Mutating a minibinder against a RelE/ParE family toxin

The surface our binder covers is made mostly of loops and strands, with a tryptophan, a phenylalanine and two isoleucines lying among charged side chains. It belongs to a type II toxin-antitoxin system RelE/ParE family toxin from Verrucomicrobiota, and the sequence shown may be one domain of that protein. All structures and binding effects here are computed estimates, which only experiment could confirm.

The target sequence: MNGWQFVVHQHALETIDHLRLSDRRQIRAALLRLIEDPWQIPDAEIRPPNDRIYLVKNVRSLRVIYWLDAFAREVYIVRVDCPK

The starting binder, 81 residues long: QSILEKARQGNLTKKEVIEVMVEVLEEIIQKIKSKEELRKKAKNIIKQKMIAIKNYKFNLKKEDLKEIREKLKEVIKKYLQ

A model of the two together, with the target as the first chain:
């Protein structure tokens, strides 16, 4: 009843599928921690004009971009950035 | 029409937004094991709830947002003493 769940956008899922196994395990662990404590302090915020405020969680060299839907109790994973 | 459907349409009133956010806040407080932990987390909890409200683009004025923030602070204060 009080559970949060994550929803992974297709672009993020495709990125995750192409990660090395060790990175994919770290991303999965980070997502589980996000649904256990969705309101944790993010590492950064992205505030595009006329759009949602997105939150960033750094996972090693990767960045998980997400936002919280408090009304649906969902952590929306929008993108996983693989810098270089 | 459910609260979620109204939220997605941008059709929640200030009162309904407060009710949902207080409910979610109280659920968080139930999981916090001590008043000290709640004190440490309170500022961020309120900040993240205000971000979540802003992400829905409700038709809320600046004064409405201030009122919601103060209500959330009042709820936390009640649990702290």
């Amino acid at each position: 009843m009080n559970g949060w769940q994550f929803v992974v956008h297709q672009h993020a899922l495709e990125t995750i599928d192409h990660l090395r196994l060790s990175d994919r395990r770290q991303i999965r662990a980070a997502l589980l921690r996000l649904i256990e404590d969705p309101w944790q302090i993010p590492d950064a915020e992205i505030r595009p004009p006329n759009d949602r405020i997105y939150l960033v969680k750094n996972v090693r060299s990767l960045r998980v971009i997400y936002w919280l839907d408090a009304f649906a109790r969902e952590v929306y994973i929008v993108r996983v950035d693989c810098p270089k | 029409q459910s609260i979620l459907e109204k939220a997605r349409q941008g059709n929640l009133t200030k009162k309904e937004v407060i009710e949902v956010m207080v409910e979610v806040l109280e659920e968080i407080i139930q999981k916090i094991k001590s008043k000290e932990e709640l004190r440490k987390k309170a500022k961020n909890i309120i900040k993240q709830k205000m971000i979540a409200i802003k992400n829905y683009k409700f038709n809320l004025k600046k004064e409405d947002l201030k009122e919601i923030r103060e209500k959330l602070k009042e709820v936390i204060k009640k649990y702290l003493q």

The binder meets the target with two helices and nearby loops. Each step mutates the current lead, the best design so far, and is compared with it.

1. What happens with N55G, in the binder's second helix? Predicted affinity is lower. Asn55 rests against the target's Arg52 and Ile53 and hydrogen-bonds to the Ile53 backbone, whereas the glycine variant cannot be placed on the target with confidence. Glycine has no side chain and tends to loosen a helix, and either could matter. The starting design remains the current lead.

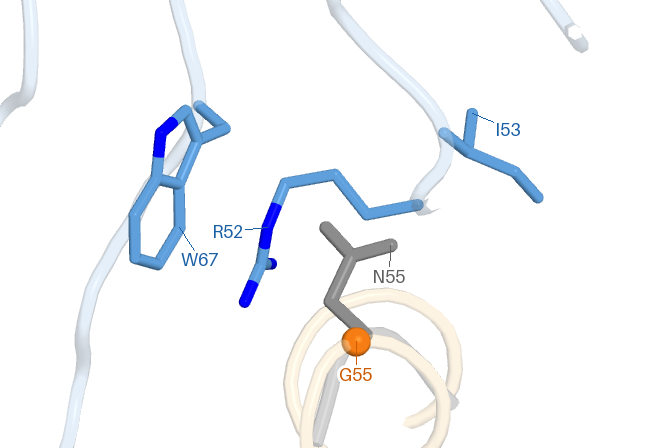
N55G near the target's Arg52, Ile53 and Trp67, with the old side chain gray, the new one orange and target residues blue. The close-ups each come from a single predicted structure, whose polar contacts are dashed; the description keeps to bonds found in a majority of the models.

2. What about Y56A, one position along? It is computed to be strongly favorable and becomes the current lead. Tyr56 hydrogen-bonds to the target's Asp69 and lies against Asp69 and Phe71; alanine keeps only the Phe71 contact. Elsewhere, binder Val17 reaches Phe71, and binder Asn55 gains a backbone hydrogen bond to Arg52 and a contact with Trp67. The binder also gives up packing between Leu4 and Phe71, Met21 and Ala70, and Asn55 and Ile53. The interface seems to resettle, but these exchanges do not clearly explain so large a gain.

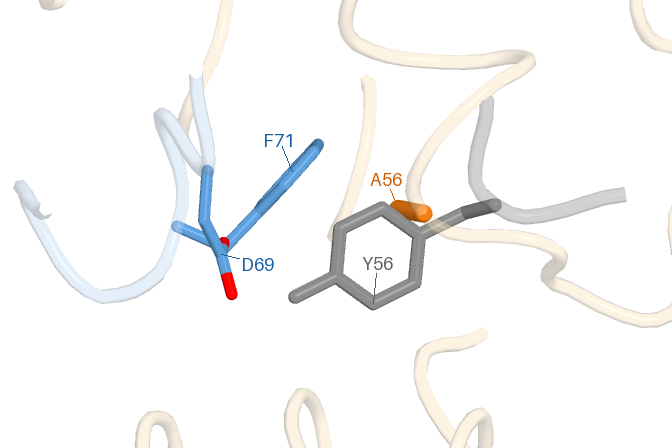
Y56A with the target's Asp69 and Phe71.

3. How does the binder respond to M21R/I51L/K57R? The combination is expected to hurt badly, and we discard it. In the current lead, Met21 of the first helix touches the target's Phe71, Ile51 of the second touches Ile53, and the loop residue Lys57 lies against Arg52, a like charge. The variant has no reliable modelled position. A charge beside Phe71 or a different branching against Ile53 could be costly, but we cannot separate three simultaneous mutations.

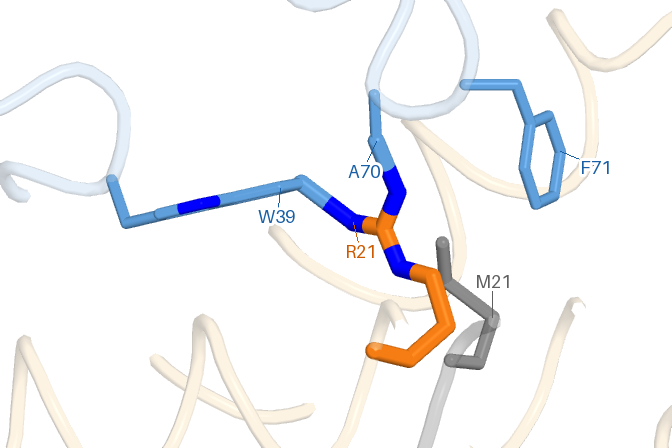
M21R with the target's Trp39, Ala70 and Phe71.

4. What does A7L do in the loop near the binder's N-terminus? It is computed to be unfavorable, so Ala7 stays. Alanine and leucine both touch the target's Phe71, so the larger side chain finds no new partner, while binder Leu4 loses the target's Ala72. The added bulk may nudge this loop out of place.

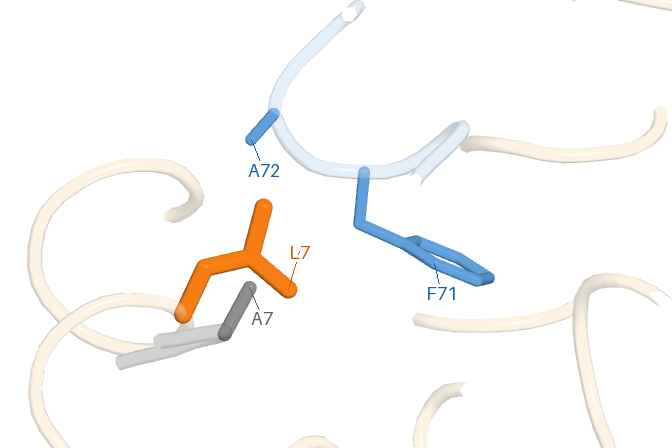
A7L with the target's Phe71 and Ala72.

5. What follows from V24W, in the first helix? Predicted affinity is much lower, and the mutation is dropped. Val24 sits against the target's Trp39, but tryptophan lies against Ala70 and Phe71 instead. Three other binder contacts disappear: Leu4 with Ala72, Val17 with Phe71, and the Arg8 salt bridge to Glu74. Binder Lys54 also ends up near the like charge of the target's Arg47. The large ring probably does not fit the valine's space and shifts the binder.

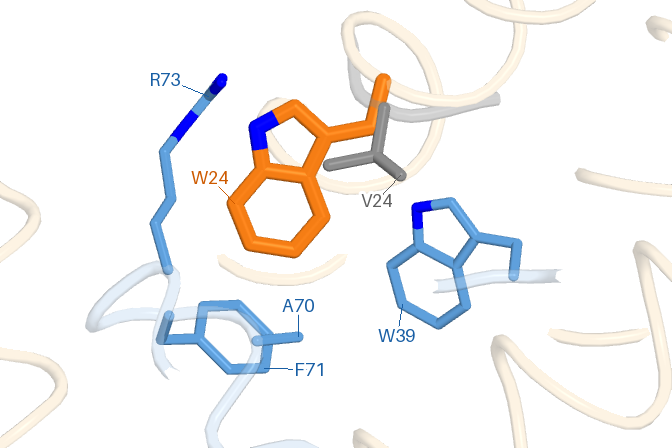
V24W with the target's Trp39, Ala70, Phe71 and Arg73.

6. And K57Y, in the loop after the second helix? This is expected to hurt, so the current lead stands. Tyrosine ends the close approach of Lys57 to the target's positive Arg52, but also gives up packing there and turns to Phe71. Binder Phe58 loses its own contact with Phe71, suggesting that the two rings compete. Binder Arg8 newly touches the target's Ala72 and hydrogen-bonds to its backbone, apparently without making up the loss.

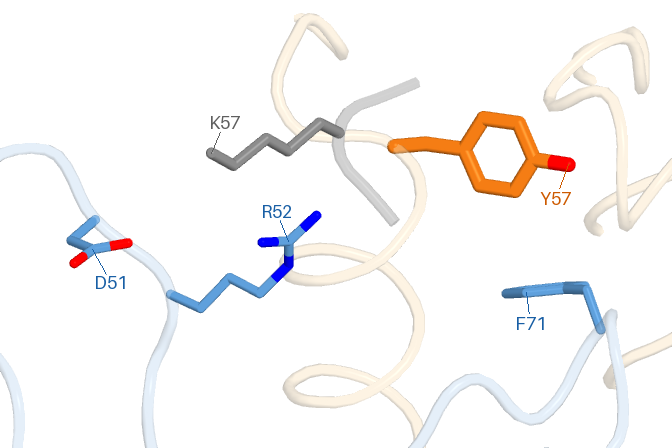
K57Y with the target's Asp51, Arg52 and Phe71.

7. Where does L12V, just before the first helix, take us? To lower predicted affinity, so we keep leucine. Leu12 reaches the target's Phe71, whereas valine makes no lasting contact with the target. Although binder Asn55 regains its packing on Ile53, the likely lesson is that a side chain can be nonpolar and still be too short.

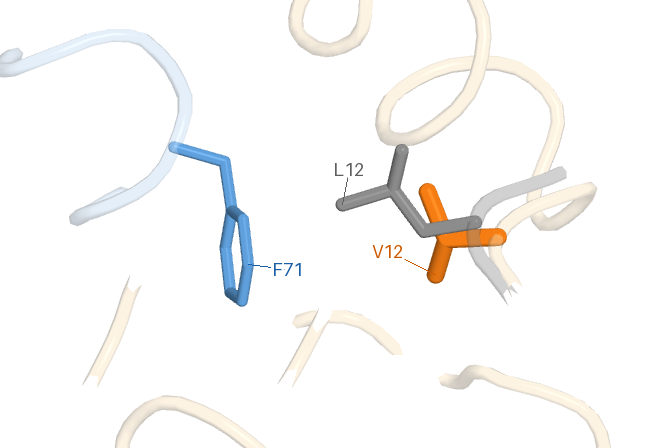
L12V with the target's Phe71.

8. What is the effect of I51N, in the second helix? It is computed to be strongly unfavorable and is set aside. Ile51 makes a nonpolar contact with the target's Ile53, and with asparagine the model finds no trustworthy arrangement of the complex. An amide is costly to take out of water without a hydrogen-bond partner, which a neighboring isoleucine side chain cannot supply.

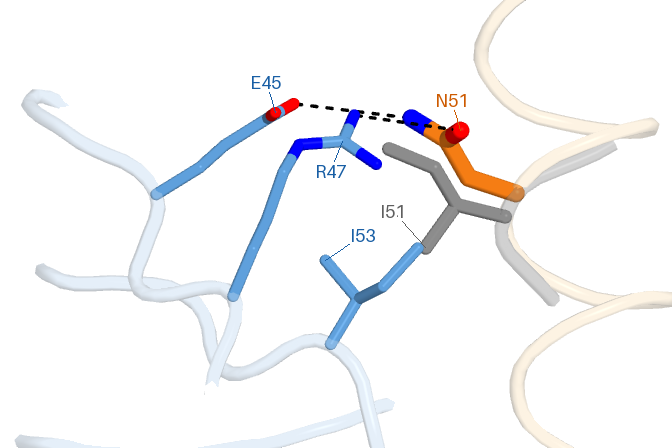
I51N with the target's Glu45, Arg47 and Ile53.

9. How does R8M fare in the N-terminal loop? Predicted affinity is lower, and Arg8 is retained. Arginine forms a salt bridge with the target's Glu74, while methionine, long but uncharged, holds no steady contact. The charge pair probably helps tether the loop in this design.

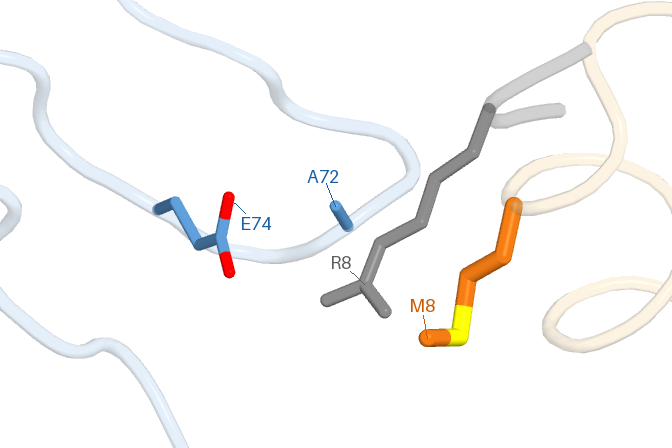
R8M with the target's Ala72 and Glu74.

10. What comes of K49L, in the second helix? It is expected to help, and it joins Y56A in the current lead. Both lysine and leucine lie against the target's Trp39. No contact is gained; in fact, binder Val17 largely slips off Phe71 and binder Asn55 loses its backbone hydrogen bond to Arg52. We can infer that a fully nonpolar side chain suits the tryptophan ring better, although the contacts alone do not show it.

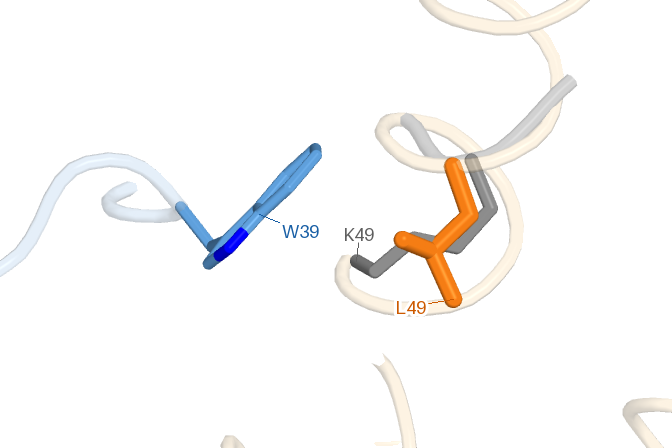
K49L with the target's Trp39.

11. What do we get from K57L? The mutation is computed to be unfavorable and is not kept. Like tyrosine before it, leucine leaves the target's Arg52 for Phe71, and again binder Phe58 loses that ring. Binder Met21 loses it too, and the Arg8 salt bridge to Glu74 breaks. A hydrophobic residue at position 57 seems to crowd a site that is already occupied.

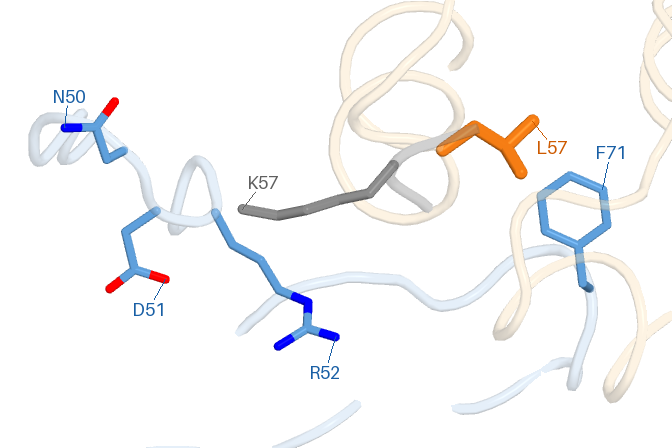
K57L with the target's Asn50, Asp51, Arg52 and Phe71.

12. How does N55A compare with the current lead? Its predicted affinity is lower, so asparagine stays. Alanine still touches the target's Arg52 and Trp67 and makes a backbone hydrogen bond to Arg52, while binder Lys57 gains a salt bridge to Asp51. What goes missing is the packing on Ile53 and the hydrogen bond to its backbone. Since alanine suits a helix well, this result and the glycine one together point to the asparagine side chain itself.

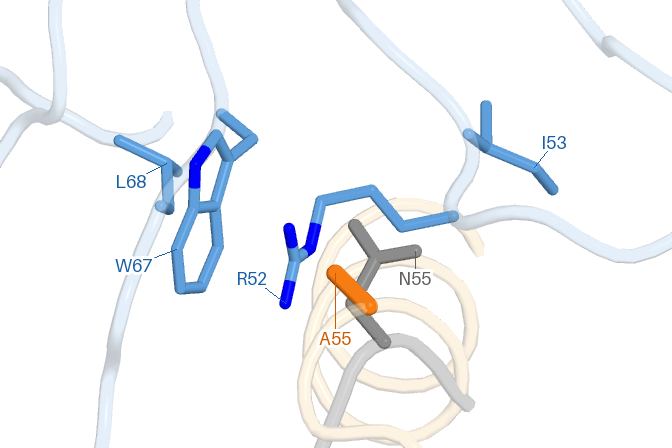
N55A with the target's Arg52, Ile53, Trp67 and Leu68.

13. What happens when L4A/V17P/I51T arrive together? They are expected to hurt considerably, and none is carried forward. Position 4 loses the target's Ala72, Pro17 settles against Phe71, which valine only grazes, and Thr51 still touches Ile53. Binder Gln48 gains hydrogen bonds to the backbones of Trp39 and Gln40, but binder Ala7 and Leu12 leave Phe71 and Arg8 leaves Glu74. The N-terminal region seems to come loose. A shorter residue 4, a proline in the first helix and a more polar residue 51 could each contribute.

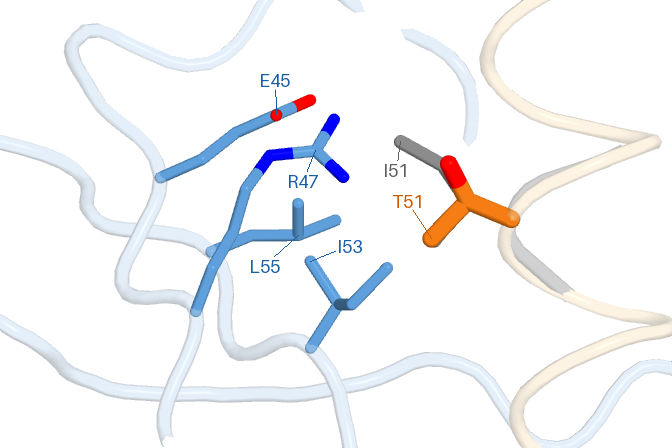
I51T with the target's Glu45, Arg47, Ile53 and Leu55.

14. What does K57R do alone? Predicted affinity is essentially unchanged, and the current lead keeps lysine. Where Lys57 rests on the target's Arg52, arginine rests on Asp51 and forms a salt bridge with it, and binder Asn55 recovers its backbone hydrogen bond to Arg52. The new arginine is also close to the like charge of Arg52, so attraction and repulsion may cancel. This suggests that the large loss in step 3 involves M21R, I51L or the combination.

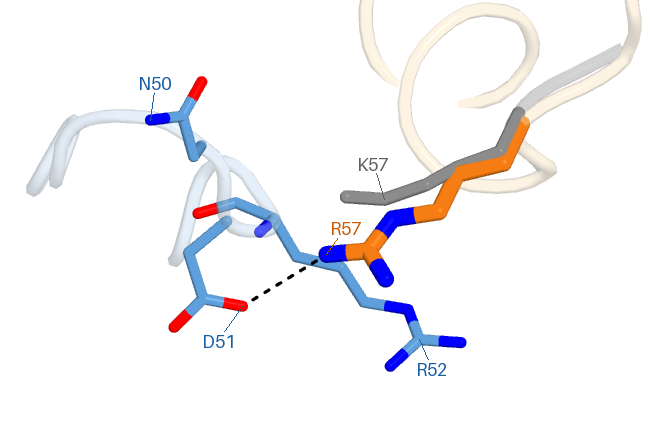
K57R with the target's Asn50, Asp51 and Arg52.

15. What if A56Y puts the original tyrosine back? The change is computed to be about neutral, and Ala56 stays. Tyrosine keeps alanine's contact with the target's Phe71 and restores the packing and hydrogen bond with Asp69, while binder Leu4 returns to Phe71. Given step 2, we might have anticipated a large loss. The background now contains Leu49, so the effect may depend on context, but the contacts do not explain the difference. We cannot conclude that tyrosine simply does not fit.

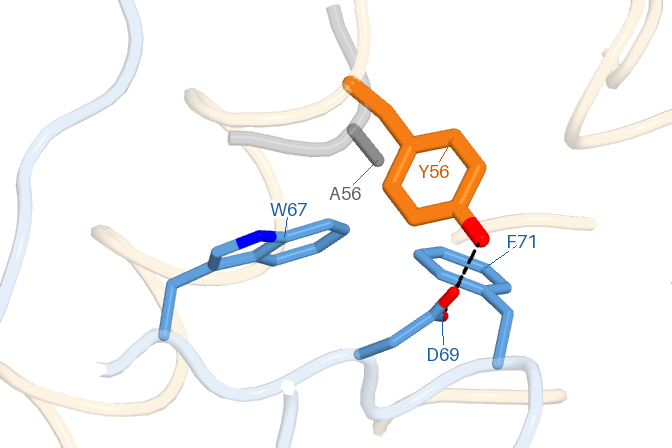
A56Y with the target's Trp67, Asp69 and Phe71.

16. How does A7P/N44T/Q48L turn out? Predicted affinity is higher, and this becomes the current lead. In the second helix, Leu48 keeps glutamine's contacts with the target's Trp39 and Pro42 and adds Leu55. Thr44 stays against Ile41 but lacks asparagine's hydrogen bond to the Trp39 backbone. Binder Lys41 gains a contact with the target's Ile41, and Asn55 regains its backbone hydrogen bond to Arg52. In the N-terminal loop, Pro7 gives up alanine's contact with Phe71, Leu4 leaves Ala72 and Arg8 leaves Glu74. Broader nonpolar packing and a rearranged loop are both plausible causes, but no single mutation can take the credit.

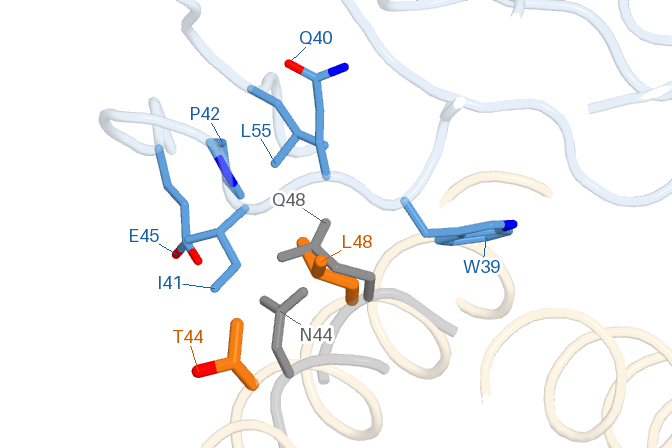
Q48L and N44T with the target's Trp39, Gln40, Ile41, Pro42, Glu45 and Leu55.

The best design overall carries A7P/N44T/Q48L/K49L/Y56A. Its predicted affinity is much higher than the starting binder's, and its interface is modelled with confidence.

Its sequence: QSILEKPRQGNLTKKEVIEVMVEVLEEIIQKIKSKEELRKKAKTIIKLLMIAIKNAKFNLKKEDLKEIREKLKEVIKKYLQ

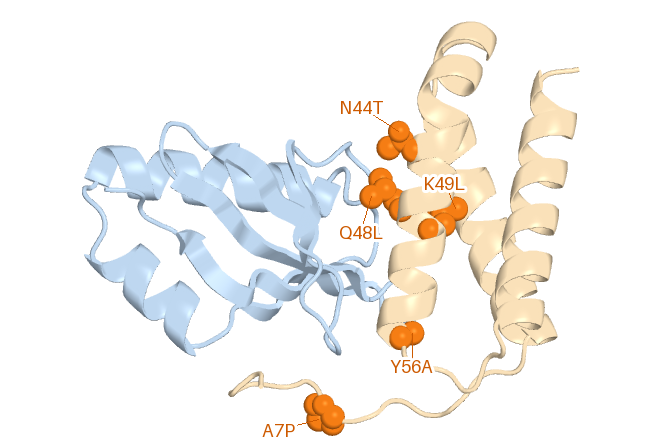
The whole final complex, with the target pale blue, the binder pale orange and the side chains that differ from the start as orange spheres.

So what does this target want from a binder? The predictions favor nonpolar cover for two aromatic residues. The target's Trp39 is met by binder Val24, Ile28, Leu48, Leu49 and Ala52, and its Phe71 by binder Leu12, Val17, Val20, Met21, Ala56 and Phe58. Fit appears to matter as much as hydrophobicity: the predictions favor a compact side chain at 24, leucine's reach at 12 and leucine over lysine at 49. Against the target's Ile53, they favor isoleucine at 51 and an asparagine at 55 that can hydrogen-bond to the backbone. Alanine serves at 56, though its advantage over tyrosine is not consistent.

Around these patches, the final model pairs binder Glu27 with the target's Arg73, Lys47 with Glu45, and Lys6 with Asp69 and Glu74. Lys6 also lies against Trp67 and Tyr76, and its pairing with Glu74 may explain why the Arg8 salt bridge is no longer needed. Position 57 does best with lysine or arginine. The predictions argue against tyrosine or leucine at 57, leucine at 7, a large ring at 24, a polar amide at 51 and trimming the side chain at 12 or 55.